Interviewer: The target is a DUF2787 domain-containing protein from Alteromonadales.

Target sequence: MTLTIKRNQQPAMPDRFYQVIEKELANVDPKDANAITLNFRDPDYSAEAGGFHPVEVRLEKQQEHWRLVYVTDFAFRGHPFPELVKDIDICFNSKQVYSLFSGWIGERESQGLIKLFSDNFVSYYQMEVYQVEVSLD

Starting minibinder: MKRRTIKDDKEEESSEKRKRRRKEVKELFEKAMKQAIKLLEEGGDDSIEVFILFMYIINLLQILKKLE

Modelled complex:
């Protein structure tokens, strides 16, 4: 019926995270696209008032399956002109995790961060705080 | 008798959504605080996980203020 995402990838993501992505793709026809990008955005998020950070998820086609390329959380940073920058970046091609405040994170600490991020993301999604945009390329 | 307008219904619906979301965010904040206390009791006060958890807590407080 729909796209399925390869589960055996590093870093390991909780199944609940994959389920959110697959739910959003349930009615998407990829056609001839080789990549899919999902953008989860709180329309009320601003540097001044705060809010739920945007999350971007990229998938690419690999033969008969789709795989994650990155999962990235963004935050407004900087003064006097805040810009939206990468705050947490989970990279599946390099199998590394980056945090703005901590830099590249070791494998052991990555598992805790991924669980924390994923649990919060799923909770926010279930609260319907996001507007979701899907792009094909 | 008062007549409810489309604007009145939209404002009431928006207020109900805001109240619900504030309650949900408060629950997330309380859960995060409990999680942080547990990690600190277990000697994890210098971990990256504790640091990032506090950043989530700060953001949740900012959201709660926005939803007042």
């Amino acid at each position: 019926m729909t796209l399925t995402i390869k589960r055996n990838q590093q870093p390991a993501m909780p199944d609940r995270f994959y389920q959110v992505i697959e739910k959003e793709l349930a009615n998407v026809d990829p056609k001839d696209a080789n990549a899919i990008t999902l953008n989860f955005r709180d329309p009320d998020y601003s540097a001044e008032a705060g809010g739920f950070h945007p999350v971007e998820v990229r998938l690419e086609k690999q033969q008969e399956h789709w795989r994650l390329v990155y999962v990235t959380d963004f935050a407004f940073r900087g003064h006097p002109f805040p810009e939206l920058v990468k705050d947490i970046d989970i990279c599946f091609n390099s199998k590394q995790v980056y945090s703005l405040f901590s830099g590249w994170i070791g494998e052991r600490e990555s598992q805790g961060l991924i669980k924390l991020f994923s649990d919060n993301f799923v909770s926010y999604y279930q609260m319907e705080v996001y507007q979701v945009e899907v792009s094909l390329d | 008798m008062k007549r409810r307008t489309i604007k009145d219904d939209k404002e009431e619906e928006s207020s109900e959504k805001r109240k619900r979301r504030r309650k949900e965010v408060k629950e997330l904040f309380e859960k995060a605080m409990k999680q942080a206390i547990k990690l600190l009791e277990e000697g994890g006060d210098d971990s990256i996980e504790v640091f990032i958890l506090f950043m989530y807590i700060i953001n949740l407080l900012q959201i709660l203020k926005k939803l007042e």

Designer: All structures and binding effects here are computed from modelled interfaces, not measured.

Interviewer: In the binder, Glu24 touches target Met127, Ile52 meets target Leu113 and Leu116, and Lys66 hydrogen-bonds to the target backbone at Asp44 and Gly50. What is the expected effect of E24Q/I52L/K66I?

Designer: It is expected to diminish binding sharply. No reliable complex emerges, so the cause is unclear, though isoleucine cannot make lysine's side-chain hydrogen bonds.

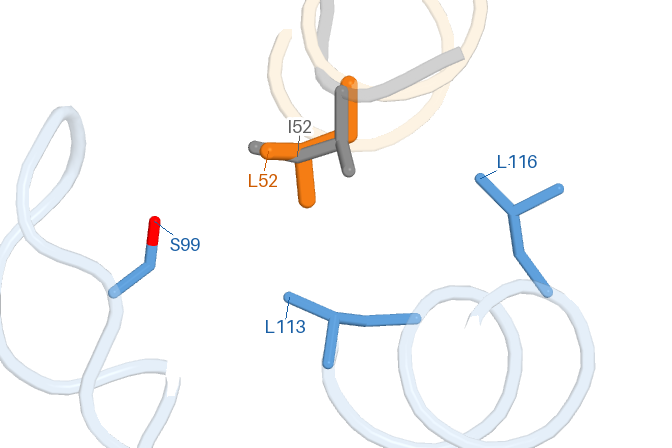
I52L near target Leu113 and Leu116, with the old side chain gray, the new one orange and target residues blue. These views use one predicted model apiece and draw its polar contacts as dashes; the description keeps to bonds found in a majority of the models.

Interviewer: Does R20E/Y56M/I63H strengthen binding? Arg20 has no steady contact, Tyr56 rests on target Leu116 and Asn120, and Ile63 on target Gly51 and Phe52.

Designer: No, predicted binding weakens greatly. The binder finds no dependable placement, leaving no contacts to explain why.

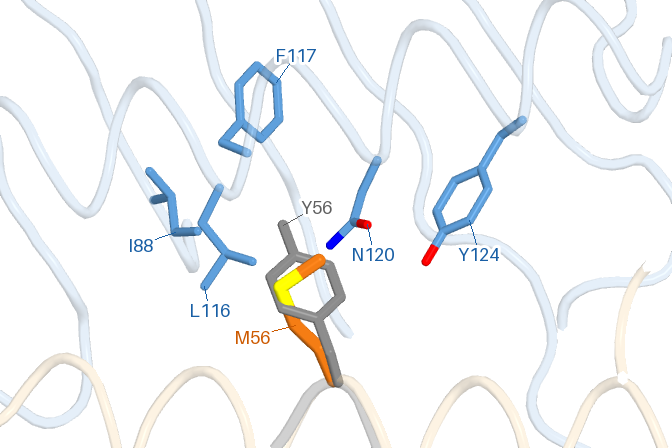
Y56M, overlaid on the parent's pose, near target Leu116, Asn120 and Tyr124.

Interviewer: Ile48 touches target Ser102, Ile105 and Glu109, and Met55 touches target Phe101. Does I48P/I52Q/M55D improve affinity?

Designer: Yes, predicted affinity improves, and this becomes the parent sequence. Pro48 keeps the Ile105 contact. Gln52 hydrogen-bonds to target Asp87 and adds packing against Ile88 and Phe101. Asp55 forms a salt bridge with target Arg77, despite the like charge of nearby Asp87. Polar groups may suit this charged patch, though no mutation is tested alone.

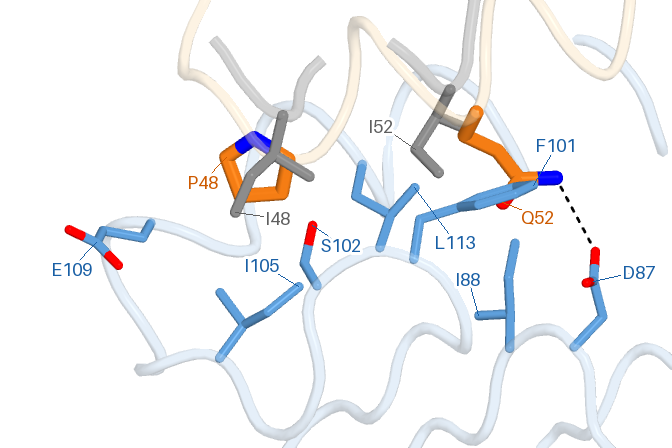
I52Q and I48P near target Asp87, Ile88, Phe101 and Ile105.

Interviewer: Does F51R/Q52W/D55E/K66R raise, lower or preserve binding? It changes Phe51, which lies against target Phe101, along with Gln52, Asp55 and Lys66.

Designer: It lowers predicted binding substantially. Arg51 bonds to Phe101's backbone and Trp52 reaches target Phe117, but the Asp87 hydrogen bond, the Arg77 salt bridge and position 66's backbone bonds disappear. Those losses probably outweigh the additions.

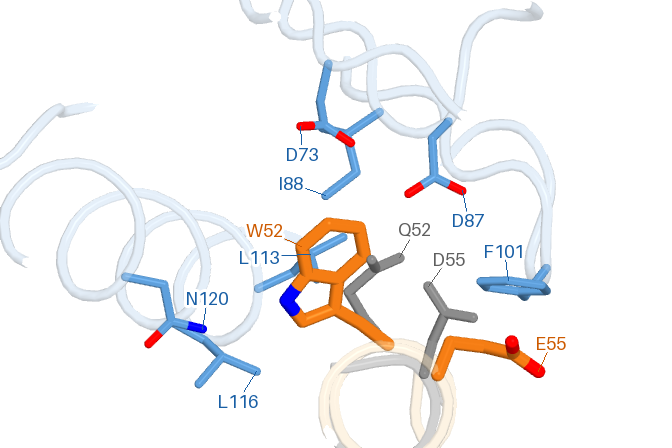
Q52W and D55E near target Asp87, Ile88, Phe101 and Leu113.

Interviewer: Glu49 sits against target Gly112, and Leu60 grazes target Tyr124. What's the likely effect of E49K/F51L/Y56F/L60P?

Designer: A large predicted loss, with no trustworthy pose. Proline may disrupt the binder's second helix, but the other mutations could contribute.

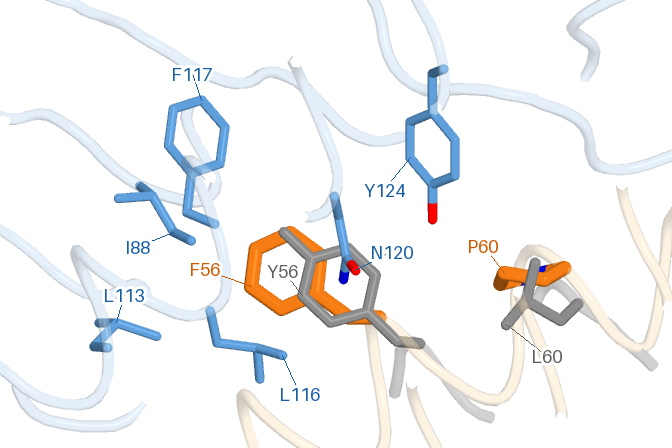
Y56F and L60P near target Leu116, Asn120 and Tyr124.

Interviewer: What should we expect from I6Q/N59Q/Q62R? Ile6 has no stable contact, while Asn59 and Gln62 bond to the target backbone at Gly51 and Glu48, respectively.

Designer: Essentially no effect on predicted binding. Gln59 keeps its bond and touches target His53, while Arg62 bonds to the backbone of target Ala47 and Glu48. This loop seems to accept different hydrogen-bond donors.

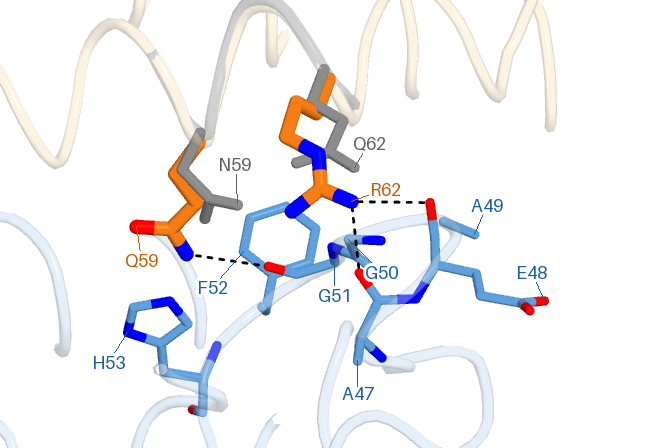
Q62R and N59Q near target Ala47, Glu48, Gly51 and His53.

Interviewer: Val25 only brushes target Phe52 and Met127. Does V25I/E49A/L60F bind more strongly than the parent sequence?

Designer: No, modelled binding is far weaker. Ile25 packs against both residues and Phe60 against target Tyr124, while Ala49 hardly reaches target Gly112. Losing Glu49 may matter, or the bulkier replacements may fit poorly.

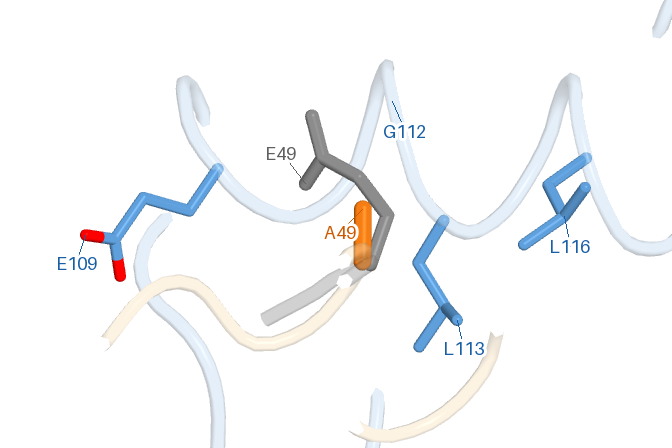
E49A near target Gly112, Leu113 and Leu116.

Interviewer: Does affinity improve with E24D/E49D/N59Q/K66N, at the contacts with target Met127, Gly112, Gly51 and Asp44?

Designer: No, predicted affinity drops. Both aspartates keep their packing, and Asp49 adds a bond to target Leu113's backbone. However, Asn66 bonds to target Ala49 instead of Asp44 and Gly50, and binder Gln52 loses its Asp87 bond. Asparagine may be too short to replace lysine.

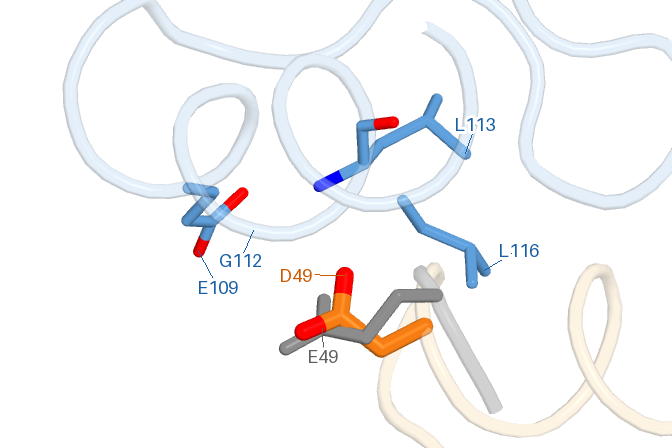
E49D near target Gly112 and Leu113.

Interviewer: F51L/N59Q/I63V alters the contacts with target Phe101, Gly51 and Phe52. Does it raise, lower or preserve binding?

Designer: It preserves predicted binding. Leu51 and Val63 keep their partners, and Gln59 bonds to target His53's backbone instead. Somewhat smaller hydrophobic side chains apparently suffice.

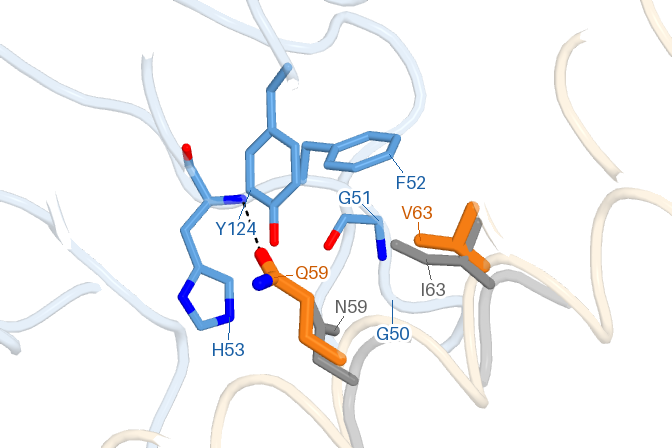
N59Q and I63V near target Gly51, Phe52 and His53.

Interviewer: What's likely with T5G/L28M/A32N/Q62R? Thr5 and Ala32 lack steady contacts, Leu28 meets target Tyr124 and Met127, and Gln62 bonds to target Glu48.

Designer: A predicted gain, making this the parent sequence. Met28 lies against target Asn120, Ser123 and Tyr124, and Asn32 hydrogen-bonds to Asn120. Arg62 again bonds to Ala47 and Glu48, while binder Gln52 loses its Asp87 bond. Since Q62R appeared in a neutral variant, positions 28 and 32 are plausible contributors, though neither is isolated.

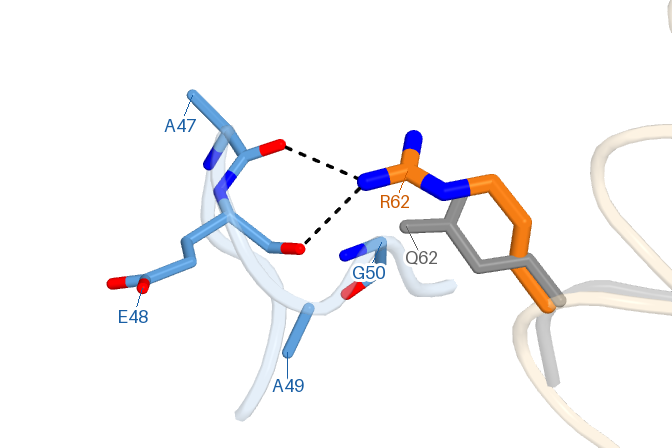
Q62R near target Ala47, Glu48, Ala49 and Gly50.

Interviewer: Leu53 touches target Leu116, Asp55 pairs with Arg77, Leu60 now packs against Tyr124, and Lys66 holds the loop. What is expected of L53E/D55E/L60T/K66R?

Designer: Greatly diminished binding in the prediction. Yet Glu55 keeps the salt bridge, and Arg66 keeps its backbone bonds and adds a bridge to target Asp42. The cost may come from Glu53 placing charge against Leu116, or from reduced packing on target Phe101 and Tyr124.

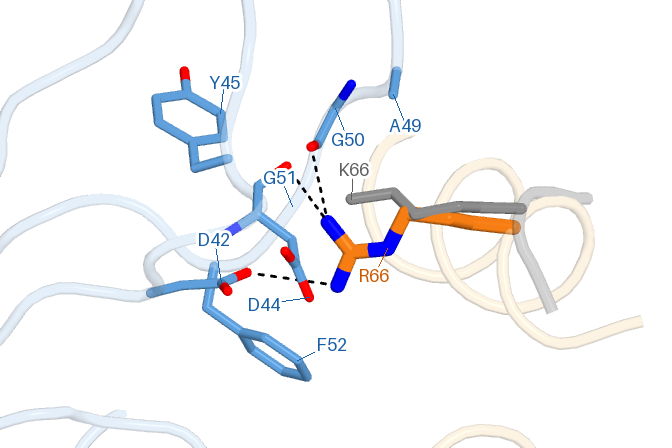
K66R near target Asp42, Asp44 and Gly50.

Interviewer: Phe29 has no steady partner, while Tyr56 and Leu60 face the target helix bearing Asn120. Does F29L/Y56I/N59Q/L60E strengthen binding?

Designer: No, predicted binding matches the parent's. Ile56 retains the contacts with target Leu116 and Asn120, and Gln59 and Glu60 hydrogen-bond to target Tyr124. Polar contacts may compensate for leucine's packing.

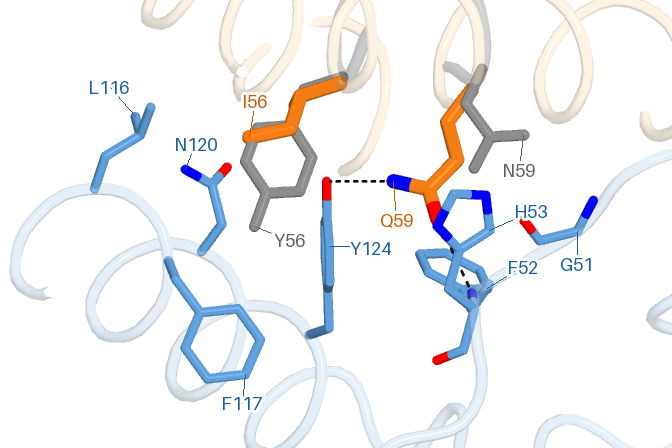
Y56I and N59Q near target His53, Leu116, Asn120 and Tyr124.

Interviewer: Lys10 and Val50 make no lasting contact, and Asn59 bonds to target Gly51. Does K10I/V50G/N59Q improve affinity?

Designer: No, computed affinity is steady. Ile10 and Gly50 also stay uninvolved, and Gln59 keeps the bond, which probably explains it.

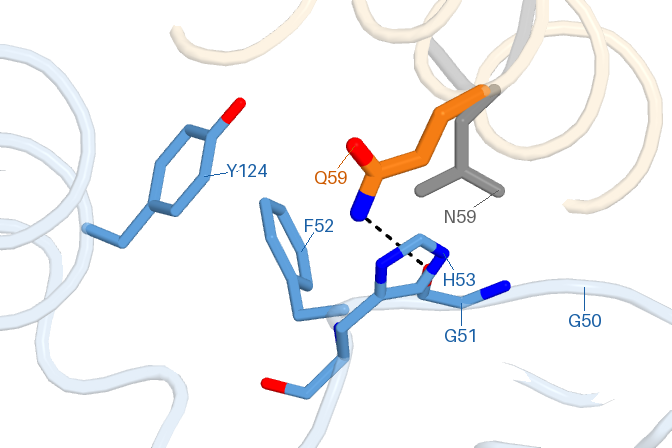
N59Q near target Gly51 and His53.

Interviewer: Arg21 bonds to target Met127's backbone and touches Val129. Does R21L/F51I/Y56T/R62M raise, lower or preserve binding?

Designer: It roughly preserves predicted binding. Leu21 touches Met127 and Ile51 keeps target Phe101, but Thr56 and Met62 make only glancing contacts. Both arginines' hydrogen bonds appear dispensable, perhaps offset by extra packing from binder Pro48 and Glu49.

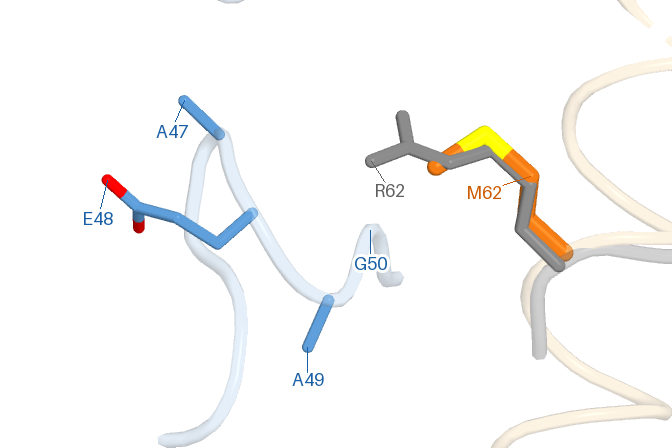
R62M near target Ala47, Glu48, Ala49 and Gly50.

Interviewer: Lys31 skims target Ser123, and Asp55 bridges to Arg77. What's the likely effect of K31I/D55L/Y56M/L60D?

Designer: A large predicted loss. Met56 keeps its packing and Asp60 bonds to target Tyr124, but Leu55 cannot form the salt bridge, and binder Asn32 loses its Asn120 bond. Leucine probably suits the charged patch poorly.

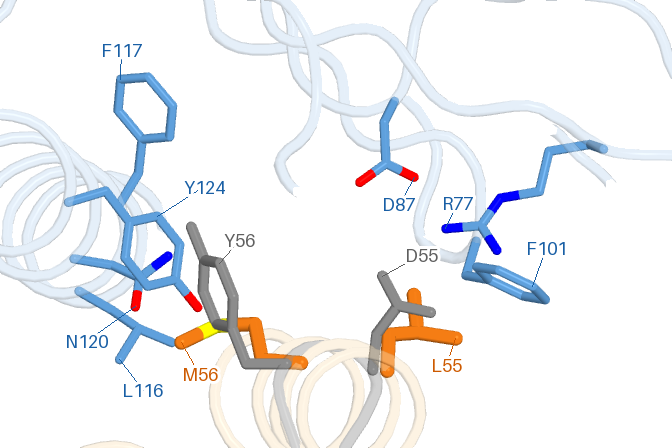
D55L and Y56M near target Arg77, Asp87, Leu116 and Asn120.

Interviewer: Glu24, Asn32 and Pro48 contact target Met127, Asn120 and Ile105, respectively. What do you expect from E24Y/N32H/P48Y?

Designer: Binding is expected to fall steeply. All those contacts persist, and Tyr48 adds target Ser102 and Glu109, so the contacts don't explain it.

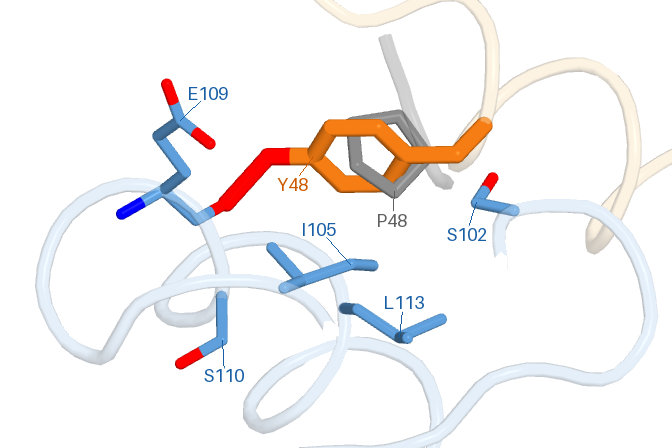
P48Y near target Ser102, Ile105 and Glu109.

Interviewer: Gln35 grazes target Leu116, while Glu24, Phe51 and Leu60 rest on Met127, Phe101 and Tyr124. Does E24R/Q35M/F51E/L60K strengthen binding?

Designer: No, predicted binding is about the same. Glu51 still touches Phe101, Arg24 bonds to target Ser123, and Lys60 bonds to target Asn120 and Tyr124, while binder Asn32 loses its bond. The gains and losses may cancel.

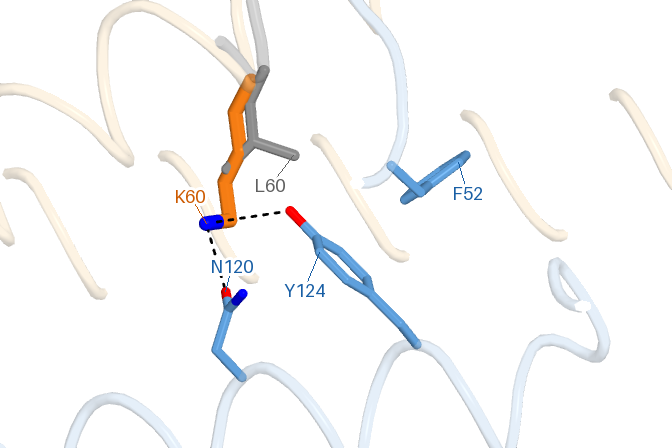
L60K near target Phe52, Asn120 and Tyr124.

Interviewer: Which design is best overall?

Designer: The one carrying I48P/I52Q/M55D and T5G/L28M/A32N/Q62R, which is predicted to bind better than the start: MKRRGIKDDKEEESSEKRKRRRKEVKEMFEKNMKQAIKLLEEGGDDSPEVFQLFDYIINLLRILKKLE

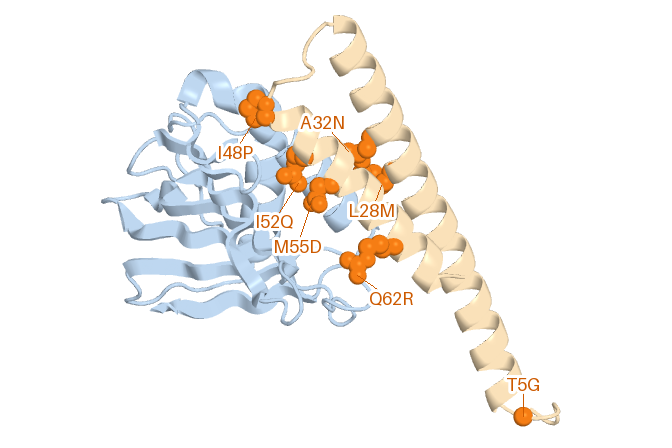
The final complex, with the target pale blue, the binder pale orange and side chains that differ from the start as orange spheres.

Interviewer: What does this target want from a binder?

Designer: The predictions favor a second helix with Pro48 against target Ile105, Gln52 among Ile88, Leu113 and Leu116, and a short acidic Asp55 facing Arg77. They also favor keeping Glu49 by target Gly112, hydrophobic Leu53 on Leu116, and Lys66 bonding to the backbone of Asp44 and Gly50. On the first helix, they favor flexible Met28 and polar Asn32 beside target Asn120.

Binder positions 51, 59 and 62 are more forgiving. Position 56 tolerates isoleucine or threonine, 60 glutamate or lysine, and 63 valine. The predictions argue against large aromatics at 48 or 52, proline at 60, and replacing Glu49, Asp55 or Lys66, although these mutations always came in combinations, so their individual effects remain inferences.